Side chains at the interface of a minibinder and a DUF3168 protein

How can a small protein hold a surface that mixes positive charge with short side chains offering little to grip? That was the problem posed by this site on a DUF3168 domain-containing protein from Actinomycetes, where arginines lay among alanines, threonines and a proline. Nobody measured binding here, and all structures and outcomes came from computational prediction.

The target sequence was: MSDVDVLKTIIERVSQMVPDMWVADVLPPADRLEKELPCVVIDLLPGAEEATSWGGQGFPVRLDRVGLDIEVVARSRAAATPVAAKVRQALHQLPHLAGTGVTQVDCPAFTTREDINLHVRVLGVVADVTLHA

The starting minibinder, 92 residues long, was: SGFEAAVLNEAKGYPDIVGFLQAVAYGEVSLQEIKETLKEIFEDNPDLTEKQMTMMADLIAMSLKENGQASDQEIADWRKYAEELIKKQLNN

Modelled complex:
Amino acid sequence: MSDVDVLKTIIERVSQMVPDMWVADVLPPADRLEKELPCVVIDLLPGAEEATSWGGQGFPVRLDRVGLDIEVVARSRAAATPVAAKVRQALHQLPHLAGTGVTQVDCPAFTTREDINLHVRVLGVVADVTLHA
Amino acid sequence: SGFEAAVLNEAKGYPDIVGFLQAVAYGEVSLQEIKETLKEIFEDNPDLTEKQMTMMADLIAMSLKENGQASDQEIADWRKYAEELIKKQLNN
């Protein structure tokens, strides 16, 4: 399963857990951001294979492990907190669902990230996902 | 529990607070995030009563203990922190 396929699968499952919420790999456009809060941004981290495995050949090192950067953006910490809890629940359910290709998830508790502007709070986490080989 | 239900009923006019307290009860919020979030809740909601703030602090302490998230000393420090937040709020 490719990294892009895994990201798409994860976004779909998280979106099912937090229906009617923006869940994507990018923030809503700036002119819609306040309307779309709370929102969830899930993005791939650069893999260890980018740092350790390439000698000019497409050799998949660490394709069985994917790092995710996940942010919940909301008007307040109180608004973000239950969304972050549901995102963690959705991620931890993945190994128990057929067809995801996920065998293990390590998602720590979300923590505050520095404010990007005066009107939002951000909770973030780095999660690791293990794929079926 | 009956106490959890009473606290959530006391906070029912504040849906974001209810959601936060439920996440805490499920063990989904770290102690550090609990401290920061409660401070923000009190600052953003100056109309919270002493009763409401005290019930919230007590529910959080109970949740930290039941979830195994904090030692007895950390819970004692939490109660002291919450007491200072409440005192600050009431003096405003």

The binder met the site with its second and third helices and the loop between them. Opposite lay the target's helical residues from Arg77 to Arg88, a loop from Ala109 to Thr112, and Arg121 on a strand. Each trial mutated the best binder so far, the working design, and was compared with it.

1. The Phe20 to Ser variant was dropped, with far worse predicted binding. On binder helix 2, the phenyl ring had rested against target Ala78 and Thr81. Serine yielded no reliable binding pose, probably because a small polar group could not cover that patch.

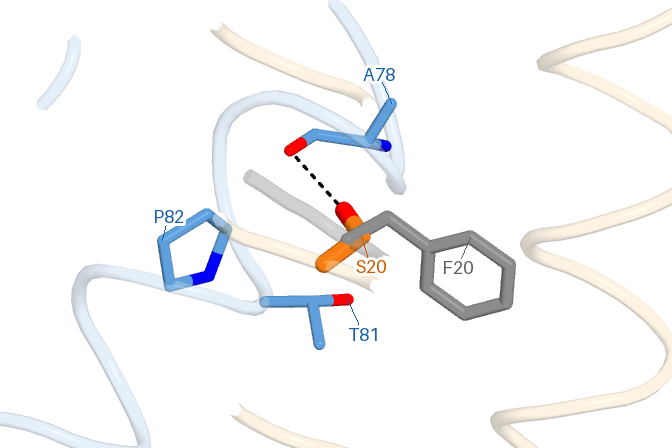
Phe20 to Ser is shown with target Ala78, Thr81 and Pro82, the old side chain in gray, the new in orange and the target residues in blue. Dashes in these pictures mark polar contacts in a single prediction; a bond that most other predictions lack is treated as absent in the text.

2. For Asp16 to Pro, the predicted result was a large loss against the working design. Aspartate had packed against target Ala78 and Ala79, whereas the variant could not be placed with confidence. Proline lacks a backbone amide hydrogen and may have disturbed helix 2.

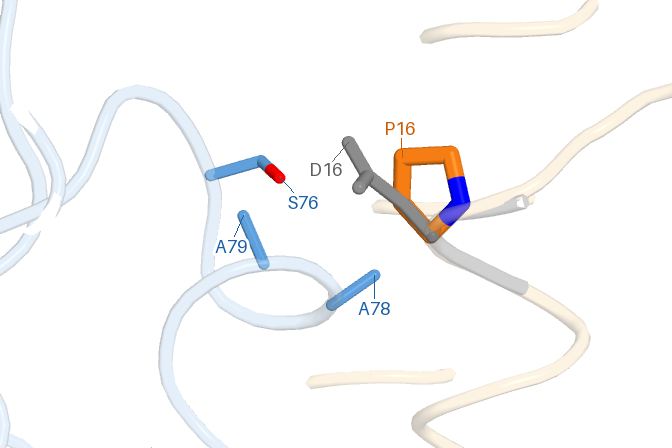
Asp16 to Pro is shown with target Ser76, Ala78 and Ala79.

3. Glu36 to Asp with Ile41 to Lys left a far weaker predicted binder. On helix 3, Glu36 had formed a salt bridge with target Arg77 and a hydrogen bond with Thr112, while Ile41 lay against target Ala78. No dependable pose remained, and this trial alone could not apportion blame.

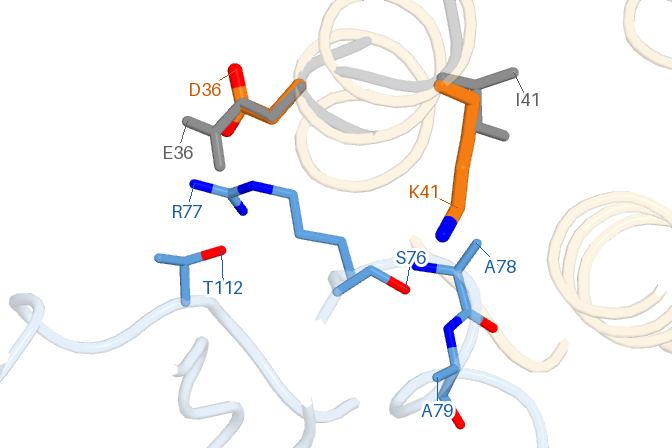
Glu36 to Asp and Ile41 to Lys are overlaid on the earlier pose near target Arg77, Ala78 and Thr112.

4. With Ala23 to Thr, predicted affinity far exceeded that of the working design. On helix 2, alanine had only grazed target Thr81, Pro82 and Ala85. Threonine packed against Thr81 and Pro82, suggesting that its branched side chain filled a gap. The mutation was carried forward.

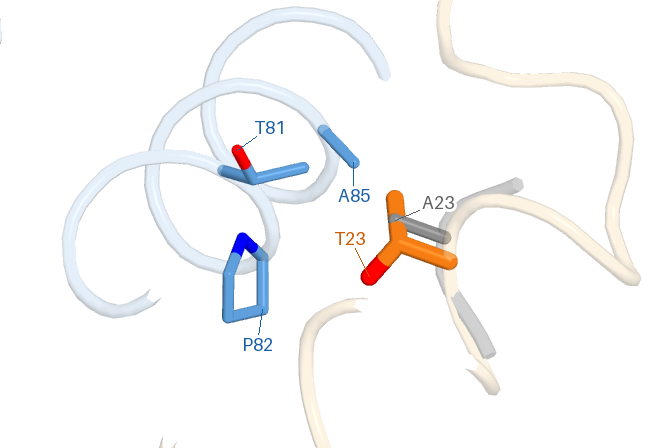
Ala23 to Thr is shown with target Thr81, Pro82 and Ala85.

5. Glu36 to Asp alone amounted to a roughly neutral change in predicted binding and was not kept. The shorter acid still touched target Arg77 but lost the salt bridge and the hydrogen bond to Thr112. Both seemed dispensable, pointing to Lys41 as the trouble in trial 3, although that variant had lacked Thr23.

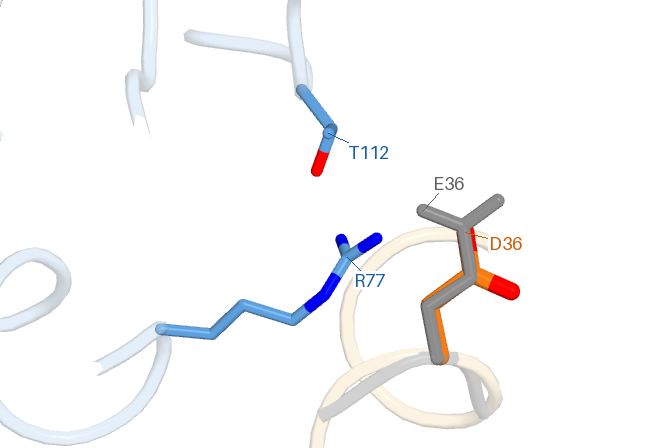
Glu36 to Asp is shown with target Arg77 and Thr112.

6. The Ile41 to Val variant brought no real predicted gain or loss, so isoleucine stayed. One carbon smaller, valine scarcely reached target Ala78. Close packing there apparently mattered little, at least with a nonpolar replacement.

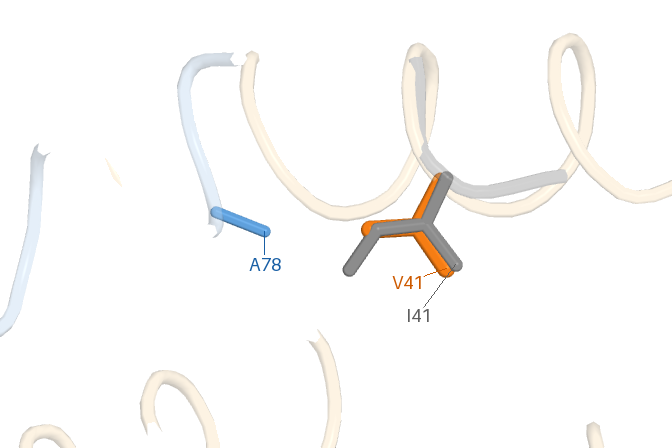
Ile41 to Val is shown with target Ala78.

7. For Glu33 to Asn with Glu40 to Arg, the computed result was a large loss, with no credible pose. On helix 3, Glu33 had hydrogen-bonded to target Thr112, and Glu40 had formed salt bridges with target Arg77 and Arg121. Repulsion between arginines was a plausible cause, though the mutations were not separated.

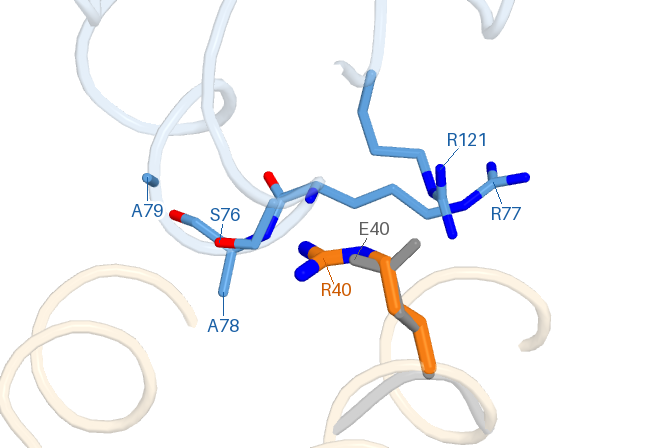
Glu40 to Arg is overlaid on the earlier pose near target Arg77 and Arg121.

8. Glu40 to Asp left the binder weaker in the prediction. Both salt bridges survived, but packing against target Arg77 and Arg121 disappeared, as did a hydrogen bond to the Arg77 backbone. Binder Asp16 also lost contact with target Ala78. Glutamate's reach seemed to matter along with its charge.

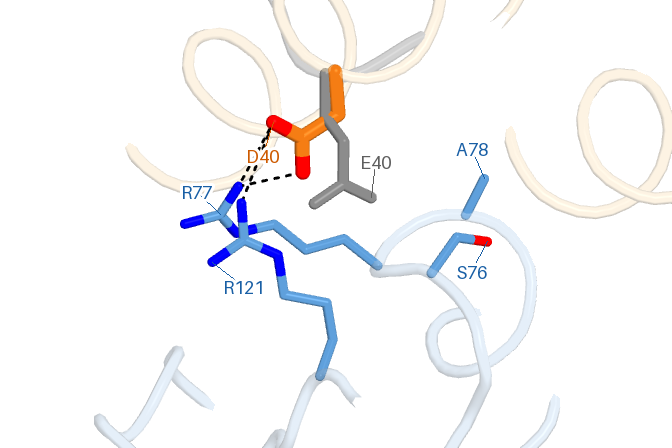
Glu40 to Asp is shown with target Arg77, Ala78 and Arg121.

9. With Phe20 to Ile and Glu28 to Lys, predicted affinity trailed the working design's by far, and the pose was uncertain. Loop residue Glu28 had touched target Ala85 and paired with Arg88. Reversing that charge, removing the ring at position 20, or both could have been responsible.

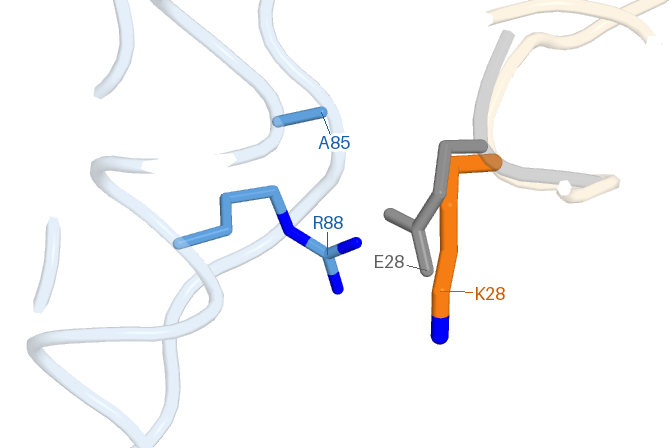
Glu28 to Lys is overlaid on the earlier pose near target Ala85 and Arg88.

10. Phe20 to Gly was a large predicted setback, with no trustworthy pose. Glycine offered no side chain to target Ala78 and Thr81 and may also have loosened helix 2. As with serine, the missing ring was the simplest explanation.

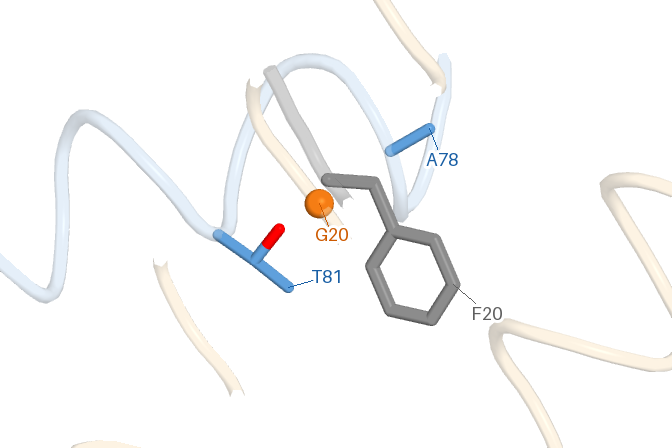
Phe20 to Gly is shown with target Ala78 and Thr81.

11. The variant combining Tyr26 to Gln and Ser30 to Pro was a keeper, predicted to bind better. Position 26, on helix 2, made no consistent target contact before or after. In the loop, Pro30 reached target Arg88, where serine had lacked a steady partner. Binder Glu33 gained a salt bridge to Arg88 and contact with target Ala109, and Asp16 hydrogen-bonded to target Ser76. Meanwhile Phe20, Thr23 and Glu28 lost their packing against target Ala78, Thr81 and Ala85, respectively. Proline may have stiffened the loop, but neither mutation was tested alone, and both went forward.

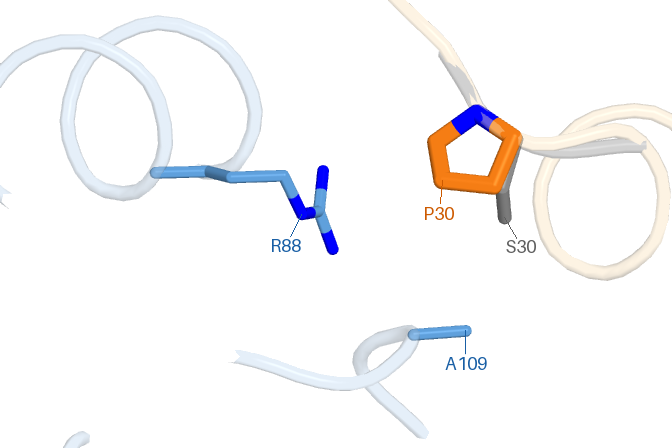
Ser30 to Pro is shown near target Arg88 and Ala109, with the old binder overlaid on the new pose.

12. For Glu36 to Tyr, the predicted result was a gain over the working design, and tyrosine was retained. It gave up the salt bridge to target Arg77 but lay against both Arg77 and Thr112, suggesting that a broad ring served better here than a charge. The packing lost in trial 11 returned, while that trial's new contacts with target Ser76 and Arg88 disappeared.

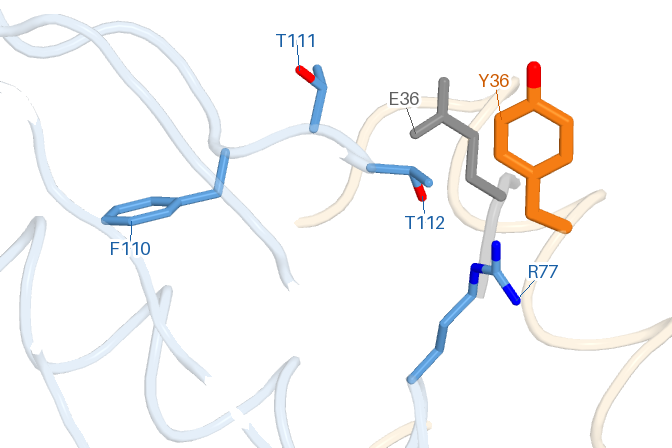
Glu36 to Tyr is shown with target Arg77, Phe110, Thr111 and Thr112.

13. Glu28 to Leu with Glu33 to Val left a weaker predicted binder. Leucine still touched target Ala85 but could not pair with Arg88. Valine retained contact with target Thr111 but lost the packing and hydrogen bonds to Thr112, and binder Tyr36 came off target Arg77. Either acid's lost polar contacts could have explained the decline.

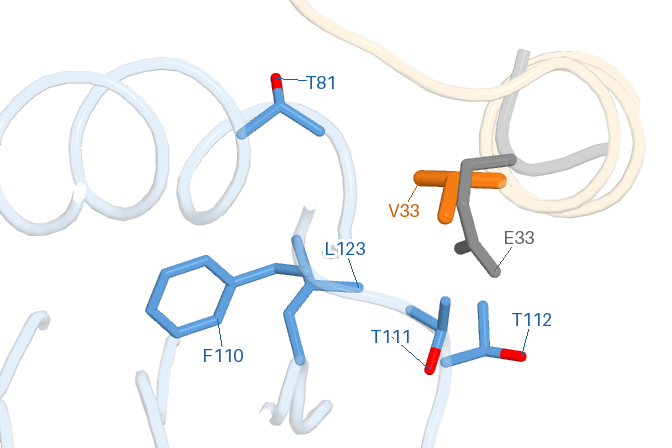
Glu33 to Val is shown with target Thr81, Thr111 and Thr112.

14. With Val29 to Leu, computed affinity fell short of the working design's. Both side chains reached from the binder's loop to target Thr81, so the contacts did not explain the loss.

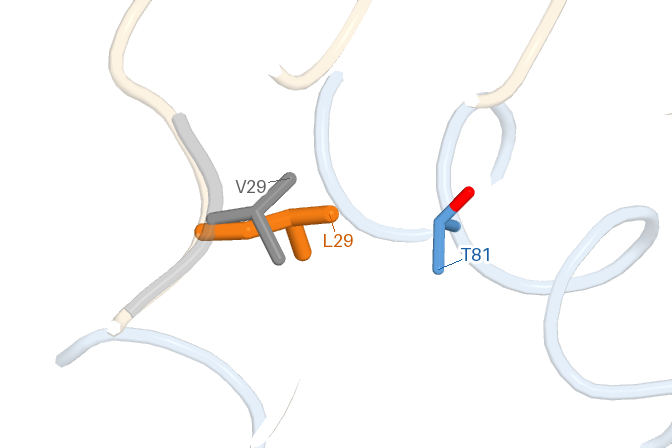
Val29 to Leu is shown with target Thr81.

15. Phe20 to Leu with Glu28 to Gln added up to a large predicted setback. Leucine held target Thr81 but lost Ala78, and glutamine held target Ala85 but lost the Arg88 salt bridge. Each preserved only part of the original role, and their separate costs remained unknown.

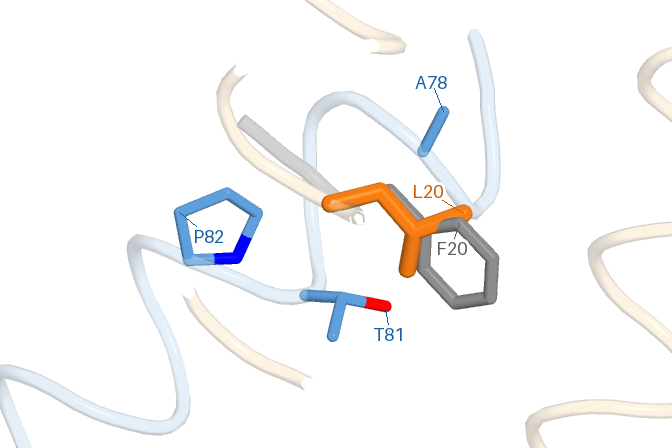
Phe20 to Leu is shown with target Ala78, Thr81 and Pro82.

16. The variant carrying Val29 to Tyr and Glu40 to Trp was discarded, with far worse modelled binding and no convincing pose. Valine had contacted target Thr81, and glutamate had bridged target Arg77 and Arg121. Crowding by the large rings or loss of the charge might have been responsible.

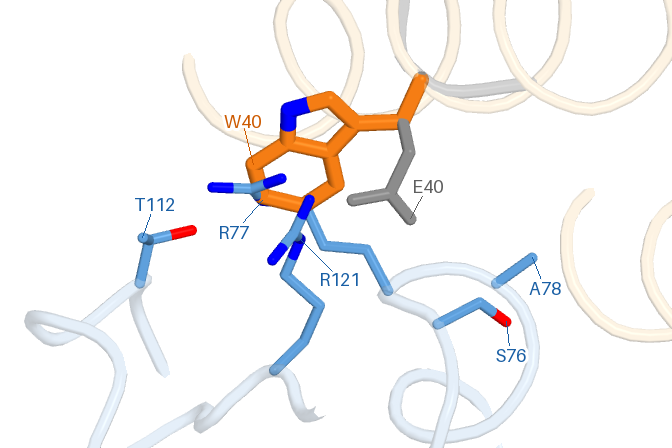
Glu40 to Trp is overlaid on the earlier pose near target Arg77, Thr112 and Arg121.

17. For Glu40 to Trp alone, the predicted result was a large loss. In a shifted pose, tryptophan lay against target Arg77 and Thr112 and hydrogen-bonded to the latter, but glutamate's salt bridges were gone. Binder Thr23 left target Thr81, and Glu28 left target Ala85 and Arg88. New contacts elsewhere, with target Ser76 and Arg88, apparently did not compensate. This mutation could by itself have accounted for trial 16.

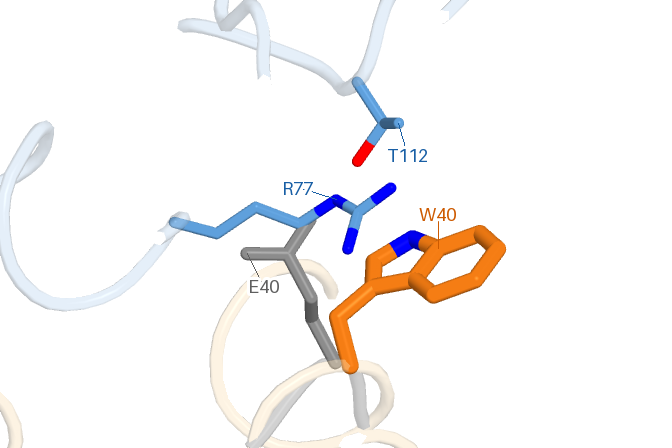
Glu40 to Trp is shown near target Arg77 and Thr112, with the old binder overlaid on the new pose.

18. Glu40 to Gln left the binder weaker in the prediction. Glutamine touched target Ser76 and hydrogen-bonded to Arg77, including its backbone, but lost the salt bridges and packing with Arg77 and Arg121. Because it matches glutamate in length, the missing charge was the likely cause.

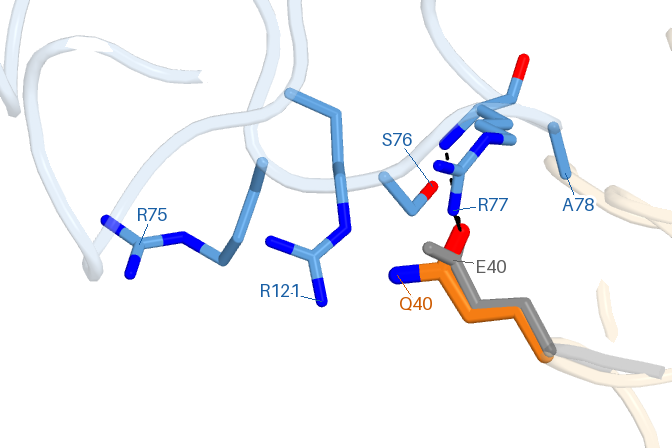
Glu40 to Gln is shown with target Ser76, Arg77 and Arg121.

19. With Glu28 to Lys and Glu40 to Leu, expected affinity lagged far behind the working design's, and no reliable pose emerged. The pair removed the acids facing target Arg88, Arg77 and Arg121 and added a positive charge, probably spoiling the electrostatic match.

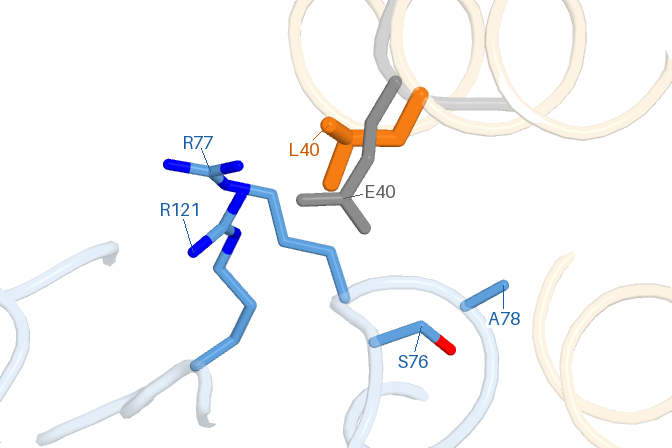
Glu40 to Leu is overlaid on the earlier pose near target Arg77 and Arg121.

The best design of the series came from trial 12 and carried Ala23 to Thr, Tyr26 to Gln, Ser30 to Pro and Glu36 to Tyr. It ranked far above the start, with a confidently predicted interface.

Its sequence was: SGFEAAVLNEAKGYPDIVGFLQTVAQGEVPLQEIKYTLKEIFEDNPDLTEKQMTMMADLIAMSLKENGQASDQEIADWRKYAEELIKKQLNN

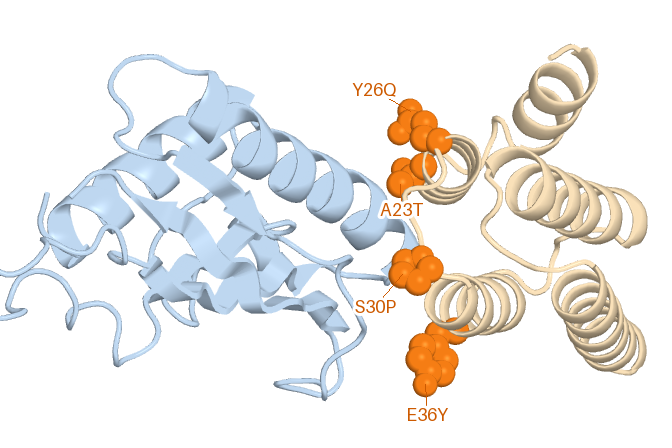
The final complex is shown with the target in pale blue, the binder in pale orange and side chains that differ from the start as orange spheres.

What did this target want? The predictions favored close packing over its small helical residues, with binder Phe20 covering target Ala78 and Thr81, and binder Thr23 meeting target Thr81 and Pro82. Against target Arg77 and Thr112, they preferred tyrosine to an acid at position 36. Binder Gln26 and Pro30 helped as a pair, and position 41 accepted isoleucine or valine.

They also favored well-placed acids. The clearest was binder Glu40, which seemed to need both length and charge to engage target Arg77 and Arg121. Support for Glu28 opposite target Arg88, and Glu33 opposite target Thr112, came only from paired mutations. In the binder, the predictions argued against shrinking Phe20, replacing Glu40, enlarging Val29 or putting proline at position 16, and, less directly, against positive charges at positions 28, 40 and 41.